Researcher: The target is a bacterial AMMECR1 domain-containing protein.

Target sequence: MLKTEQKKLLIKIARDSIASELFDSPLMLPAITDKELLEPRGAFVTLKIKGSLRGCIGTFVTNKPLIEVVSDMAIQAAFHDPRFKPLSPDEFKAIEIEISVLSPLKEISSIEEIEVGTHGIYIIKGPYGGVLLPQVAVEYGWDRIQFLDQTCIKAGLYPGCWKDPDTKILIFSAEIFDETCNQSKGCQ

Starting minibinder sequence: GFLLVFDEDGNWYLYDEDDPDAPLNPNDEEGRRLMAEAAERGVPRESMSPREYRYYRAFLAIRAQQ

This is the structural model for those sequences.
Amino acid sequence: MLKTEQKKLLIKIARDSIASELFDSPLMLPAITDKELLEPRGAFVTLKIKGSLRGCIGTFVTNKPLIEVVSDMAIQAAFHDPRFKPLSPDEFKAIEIEISVLSPLKEISSIEEIEVGTHGIYIIKGPYGGVLLPQVAVEYGWDRIQFLDQTCIKAGLYPGCWKDPDTKILIFSAEIFDETCNQSKGCQ
Amino acid sequence: GFLLVFDEDGNWYLYDEDDPDAPLNPNDEEGRRLMAEAAERGVPRESMSPREYRYYRAFLAIRAQQ
Repeated sequence: MLKTEQKKLLIKIARDSIASELFDSPLMLPAITDKELLEPRGAFVTLKIKGSLRGCIGTFVTNKPLIEVVSDMAIQAAFHDPRFKPLSPDEFKAIEIEISVLSPLKEISSIEEIEVGTHGIYIIKGPYGGVLLPQVAVEYGWDRIQFLDQTCIKAGLYPGCWKDPDTKILIFSAEIFDETCNQSKGCQ
Repeated sequence: GFLLVFDEDGNWYLYDEDDPDAPLNPNDEEGRRLMAEAAERGVPRESMSPREYRYYRAFLAIRAQQ
């Protein structure tokens, strides 16, 4: 679990990265000695404006430090999400930033290791791959089998692909925080 | 190298860090076909077009996820 100060720093890195790109200013990252923030970790950065999605991009596998991944994904979400135009300077003051820090991917040998509501699923078979985040199964009310089947479909495969011996099933969890909602008790 | 990224719906894109404005979307029909061809072959061909080669590199990047 990341501490409140670590979460605040990651949010600042994301916001400063976007500002640096928008205004052609040097990115001034503080000197980071925190080993947890330097560990390779996947992350997603989500941008919202007035509660509506404005961009959301992430990665799962990386040899880059978490602070660098957050910076990269903030830029990707702001400027290279194909669902949206690049973020404009006028929009910058309105963005709300949310970060999801991912656990390392874990290949499982039994589907009982999957906890709906806790885990996302990443399925890989040959050239095909697909992923669904933990909240998707909750949003649709899926059980474990439905979640697996839908992840197969997302990968461009077929329901039940997870039964095939050459299909890799990986799980991950996410620690999610933003500039405001993680301010409940520990976010004063 | 290649940067593999996802949106919150699980759609994925492959970005060439040397050409970030031209991402690959391997989930459309042509992308799936080129990915399948790369997987079957396993090695590059001398005669690959630049586009075929980009999909072959995408295949390698996905395999590295394993």

Modeller: All structures and outcomes here are computed predictions, with no experimental check.

Researcher: What does the first step, F6L+D21E, do?

Modeller: It ranks about the same, so the starting design remains the baseline. Binder Phe6, on the first strand, sits against target Phe44, Phe60, Tyr122 and Val131. Leucine keeps all but Tyr122, along with the backbone hydrogen bond to target Gly58, suggesting that a ring is not essential here. Binder Glu21 loses the aspartate's faint contact with target His80, and binder Glu17 loses its salt bridge to target Lys64.

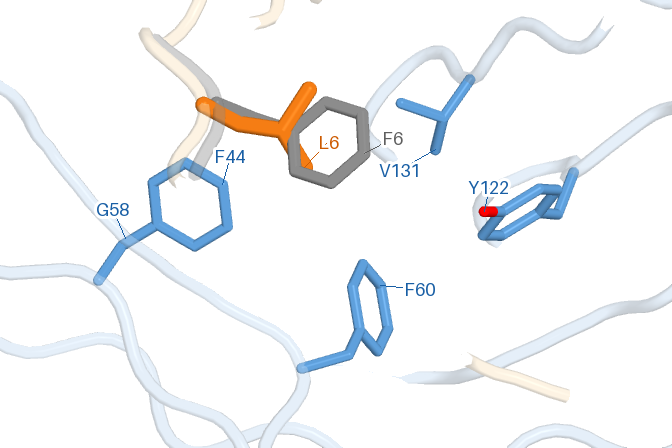
F6L is shown with the old side chain gray, the new one orange, and target Phe44, Gly58, Phe60, Tyr122 and Val131 blue. In every panel, a dashed line is a polar contact in that particular model; a bond that most other predictions lack is treated as absent in the text.

Researcher: What about L4E, on the same strand?

Modeller: That is expected to help, and it becomes the baseline. Binder Leu4 offers only a backbone hydrogen bond to target Thr59. Glutamate keeps it and adds a hydrogen bond to target Tyr122, which a leucine side chain cannot make. That probably contributes, as may new bonds from binder Asn27 and Arg32 to the target backbone.

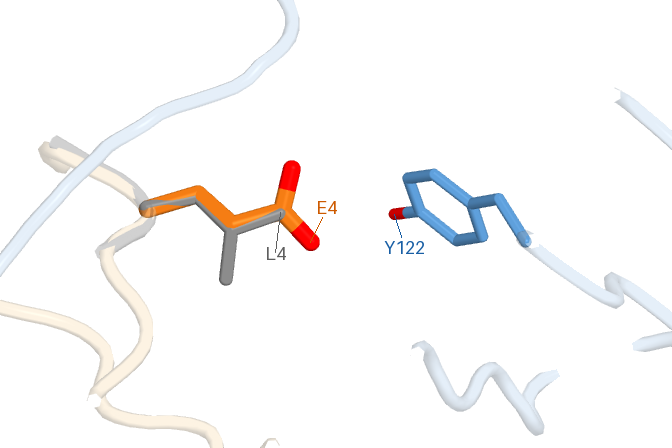
L4E is shown beside target Tyr122.

Researcher: And L3Q+Y15R?

Modeller: The pair gives a better predicted binder and is carried forward. Binder position 3 trades a hydrophobic contact with target Met73 for hydrogen bonds to target Asp72 and Gln76. On the binder's second strand, Tyr15 meets target His80, whereas Arg15 forms a salt bridge with Asp72 and rests against Gln76. Polar partners seem to suit this patch, though neither change is tested alone.

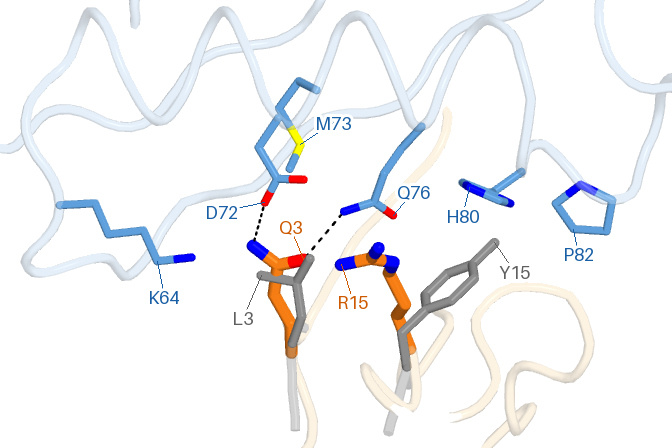
L3Q+Y15R is shown with target Asp72, Met73, Gln76 and His80.

Researcher: How does M35L fare?

Modeller: It ranks worse and is dropped. In the binder's first helix, methionine and leucine alike only graze target Pro127. Elsewhere, binder Gln3 and Glu4 lose their hydrogen bonds to target Asp72 and Tyr122, respectively. The local contacts do not explain why.

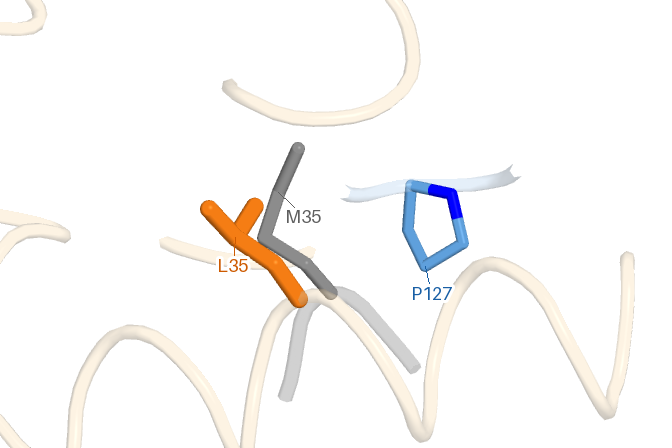
M35L is shown near target Pro127.

Researcher: What happens with G10M?

Modeller: It is expected to hurt, so glycine stays. Binder Gly10, on the second strand, hardly reaches target Val131 and Lys154. Methionine extends to target Phe44, Phe60, Val131 and Leu133, but binder Asn11 and Asn27 lose their bonds to Lys154, and binder Val5 leaves target Met73. Adding bulk to a patch already occupied by binder Phe6 may displace neighbouring contacts.

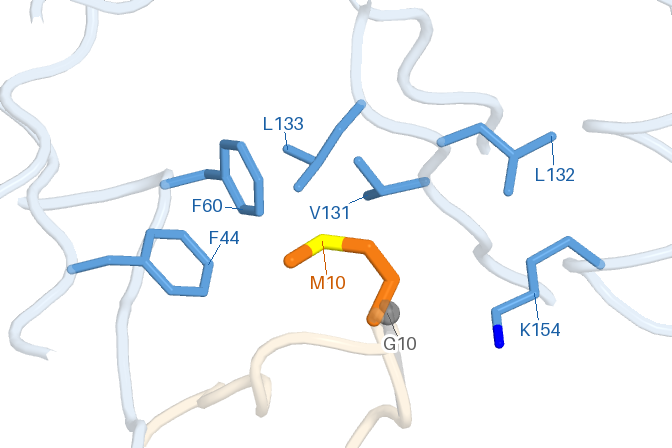
G10M is shown with target Phe44, Phe60, Val131, Leu133 and Lys154.

Researcher: And V5Y?

Modeller: This is a poorer predicted binder, and the baseline holds. Binder Val5 lies against target Ile57 and Met73, while tyrosine retains only Ile57. Binder Gln3 also loses its bonds to target Asp72 and Gln76. The large ring may keep the strand from seating closely.

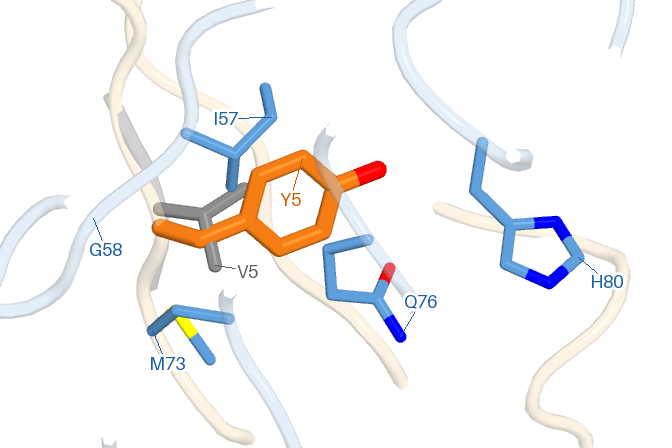
V5Y is shown with target Ile57, Met73 and Gln76.

Researcher: What does R32E+R63V do?

Modeller: It ranks far worse and is set aside. In the baseline, binder Arg32 contacts target Tyr128 and bonds to the backbone of target Gly156, while binder Arg63 bonds to target Tyr122 and touches Pro127. The variant cannot be placed reliably, so its contacts are unknown. Both changes remove hydrogen bond donors, which may matter, but their effects cannot be separated.

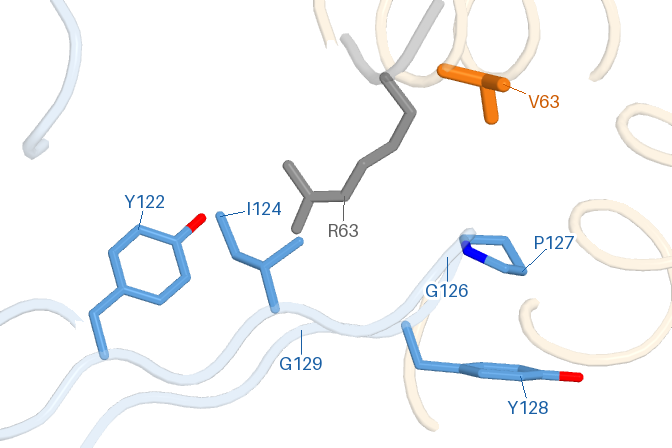
R63V is shown with the variant laid onto the earlier design's pose, near target Tyr122, Pro127 and Tyr128.

Researcher: How about Q3P+A36K?

Modeller: It is expected to be a much weaker binder, so neither change stays. Binder Gln3 bonds to target Asp72 and Gln76, whereas proline makes no lasting contact and, lacking a backbone NH, could disturb the strand. Binder position 36 only skims target Tyr128 as either alanine or lysine. Proline is the likelier cause, though it is not isolated.

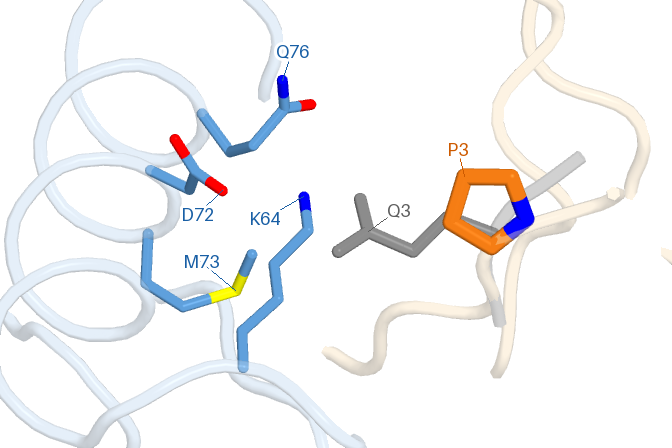
Q3P is shown with target Lys64, Asp72, Met73 and Gln76.

Researcher: And F6I+M35L?

Modeller: That is a far poorer predicted binder, and it is discarded. Binder Phe6 normally covers the hydrophobic patch around target Phe44 and Phe60, but the variant has no dependable placement to compare. Isoleucine branches closer to the backbone than leucine and may fit less well. However, M35L already ranks worse alone, so it could share the blame.

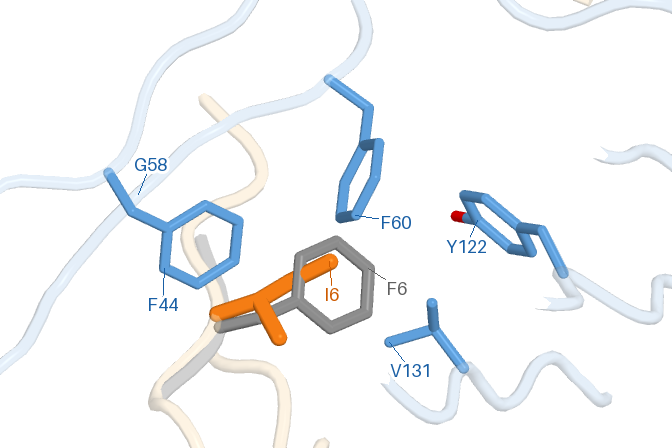
F6I is shown with target Phe44, Phe60, Tyr122 and Val131.

Researcher: What comes of W12N+R32H?

Modeller: It ranks better and becomes the baseline. Binder Trp12 leans on target Tyr128 and Gly129, while asparagine bonds to the Gly129 backbone, which binder Asn27 releases. Binder His32 preserves arginine's contacts with target Tyr128 and Gly156 and adds hydrogen bonds to Tyr128. Binder Arg63 also gains a bond to the backbone of target Pro127. Together, the changes appear to satisfy this stretch's polar groups better.

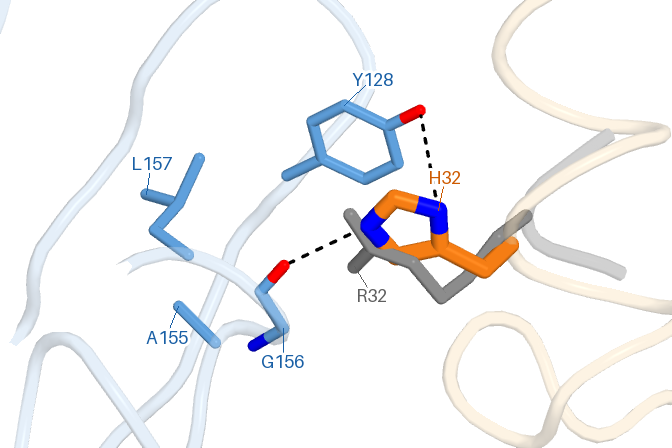
R32H is shown with target Tyr128, Ala155, Gly156 and Leu157.

Researcher: What does G10M do on this baseline?

Modeller: It is expected to hurt greatly and is not kept. Binder Gly10 lightly brushes target Val131 and Lys154, and with methionine the arrangement of the complex becomes uncertain. As this is a lone change, it strengthens the inference that the position has little room for a long side chain.

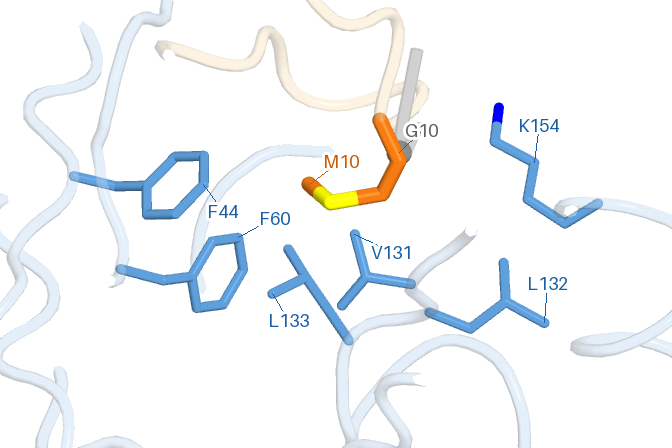
G10M is shown among target Phe44, Phe60, Val131 and Lys154.

Researcher: And E8D+M35L?

Modeller: The pair ranks far worse, leaving the baseline unchanged. Binder Asp8 keeps glutamate's contact with target Cys56 and salt bridge to target Arg83, and binder position 35 still scarcely meets target Pro127. Although binder Asp9 gains a bridge to Arg83, binder His32 loses its hydrogen bonds to target Tyr128 and Gly156. A disturbance of the helix by M35L is plausible but unproven.

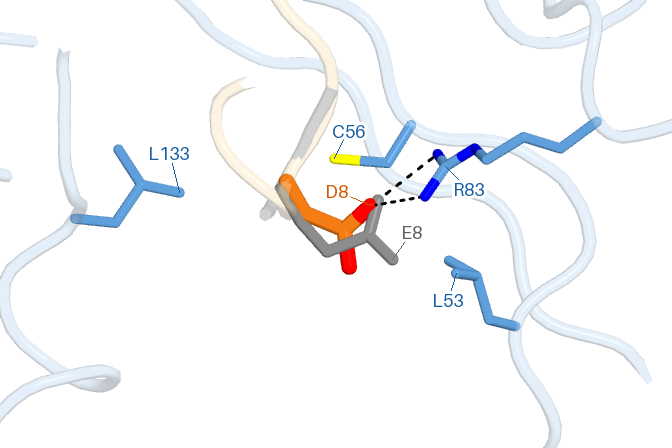
E8D is shown with target Leu53, Cys56, Arg83 and Leu133.

Researcher: How does V5T+D21S fare?

Modeller: It is expected to be a stronger binder, and both changes are carried forward. Binder Thr5, similar in shape to valine, still touches target Ile57 and Met73. In a binder loop, Ser21 rests against target His80, where aspartate makes a hydrogen bond. Binder Gln3 and Asn11 lose bonds to target Gln76 and Lys154, so the contacts do not account for the gain.

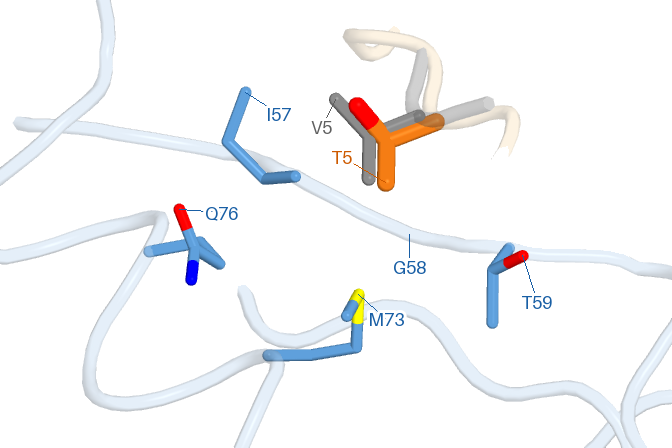
V5T is shown with target Ile57, Met73 and Gln76.

Researcher: What about E8D+G10M?

Modeller: It is a much poorer predicted binder and is dropped. In the baseline, binder Glu8 pairs with target Arg83 and binder Gly10 lies near target Val131. The variant's position is too uncertain to assign new contacts. Methionine is the main suspect, given its results alone.

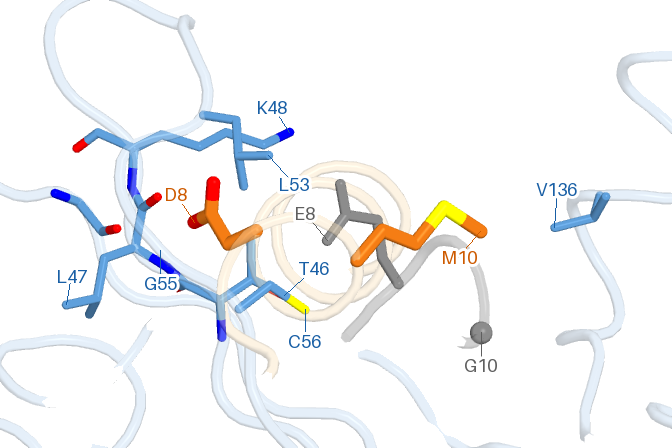
E8D+G10M is shown with the variant superimposed on the earlier design's pose, near target Leu53, Cys56 and Val136.

Researcher: And E8D+R41P?

Modeller: It ranks about level with the baseline, which stays. Binder Asp8 again preserves the contacts with target Cys56 and Arg83, and binder position 41 has no persistent target contact before or after. Binder Asp7 approaches the like-charged target Asp81, while binder Met35 settles against target Pro127. The shorter acid seems tolerable, which suggests that the earlier pairs containing it suffer mainly from M35L or G10M.

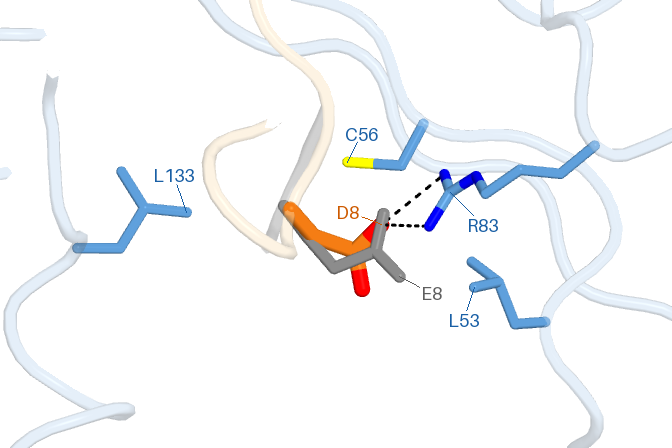
E8D is shown near target Cys56 and Arg83.

Researcher: What does T5V+F59L do?

Modeller: It is expected to hurt substantially and is not adopted. Binder position 5 touches target Ile57 and Met73 either way. Binder Phe59, in the second helix, lies against target Pro127, a contact leucine fails to hold. Binder Phe6 also leaves target Tyr122, and binder His32 loses a bond to target Tyr128, despite gains elsewhere. Aromatic rings stack well on proline, so losing one may matter, but undoing V5T may too.

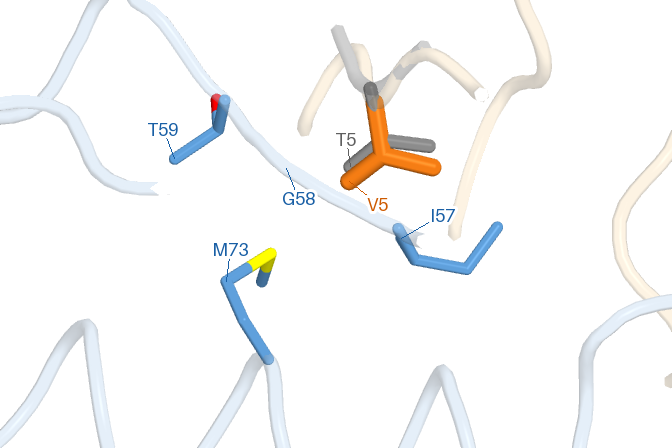
T5V is shown with target Ile57, Gly58, Thr59 and Met73.

Researcher: How about G10M+A22N?

Modeller: This step ranks far worse, so the baseline stands. Binder Gly10 makes only slight contact with target Val131 and Lys154, and binder Ala22, in a loop, has no consistent contact with the target. The variant has no trustworthy placement, leaving its contacts unknown. Crowding by methionine would fit every step containing G10M, though A22N may contribute.

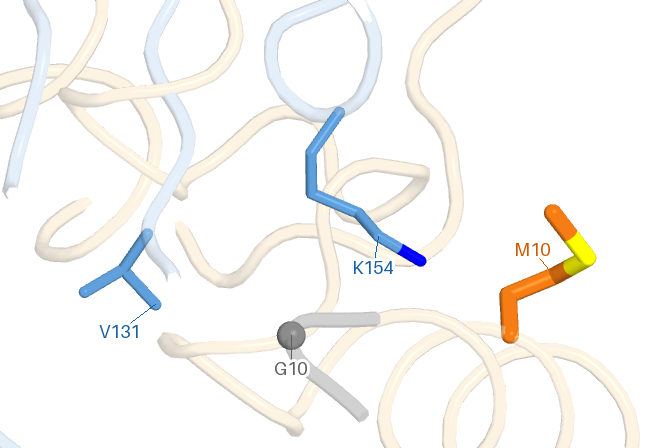
G10M is shown with the variant overlaid on the earlier design's pose, near target Val131 and Lys154.

Researcher: Which design is best overall?

Modeller: The one carrying L3Q+L4E+V5T+W12N+Y15R+D21S+R32H. It ranks far better than the start, and its interface is predicted with confidence.

Final sequence: GFQETFDEDGNNYLRDEDDPSAPLNPNDEEGHRLMAEAAERGVPRESMSPREYRYYRAFLAIRAQQ

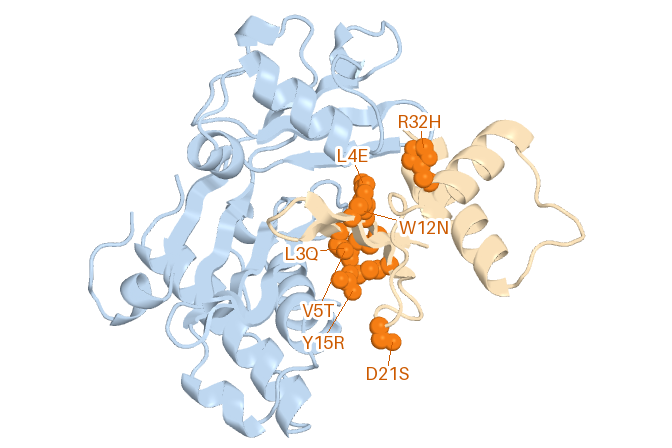
The final complex is shown with the target pale blue, the binder pale orange, and side chains that differ from the start as orange spheres.

Researcher: What does this target want from a binder?

Modeller: The predictions favor a strand that hydrogen bonds through its backbone to target Gly58 and Thr59. Along it, they favor an acceptor at binder position 4 for target Tyr122, a compact residue at 5 for target Ile57 and Met73, and a hydrophobic one at 6 for target Phe44, Phe60 and Val131. Acids at binder positions 7 to 9 then pair with target Arg83.

On one flank, binder Tyr13 covers target Ile57 and Pro82, while binder Arg15 ends up bonding to target Gln76 and His80. On the other, binder Asn27 and His32 supply hydrogen bonds around target Tyr128, Gly129, Lys154 and Gly156, and binder Phe59 and Arg63 lie against target Pro127.

In the binder, the predictions disfavor methionine at 10, tyrosine at 5 and leucine at 35. Proline at 3, isoleucine at 6, glutamate at 32, leucine at 59 and valine at 63 are also suspect, though only from paired changes. Overall, the predictions favor matching the target's polar groups around the existing hydrophobic contacts over adding bulk.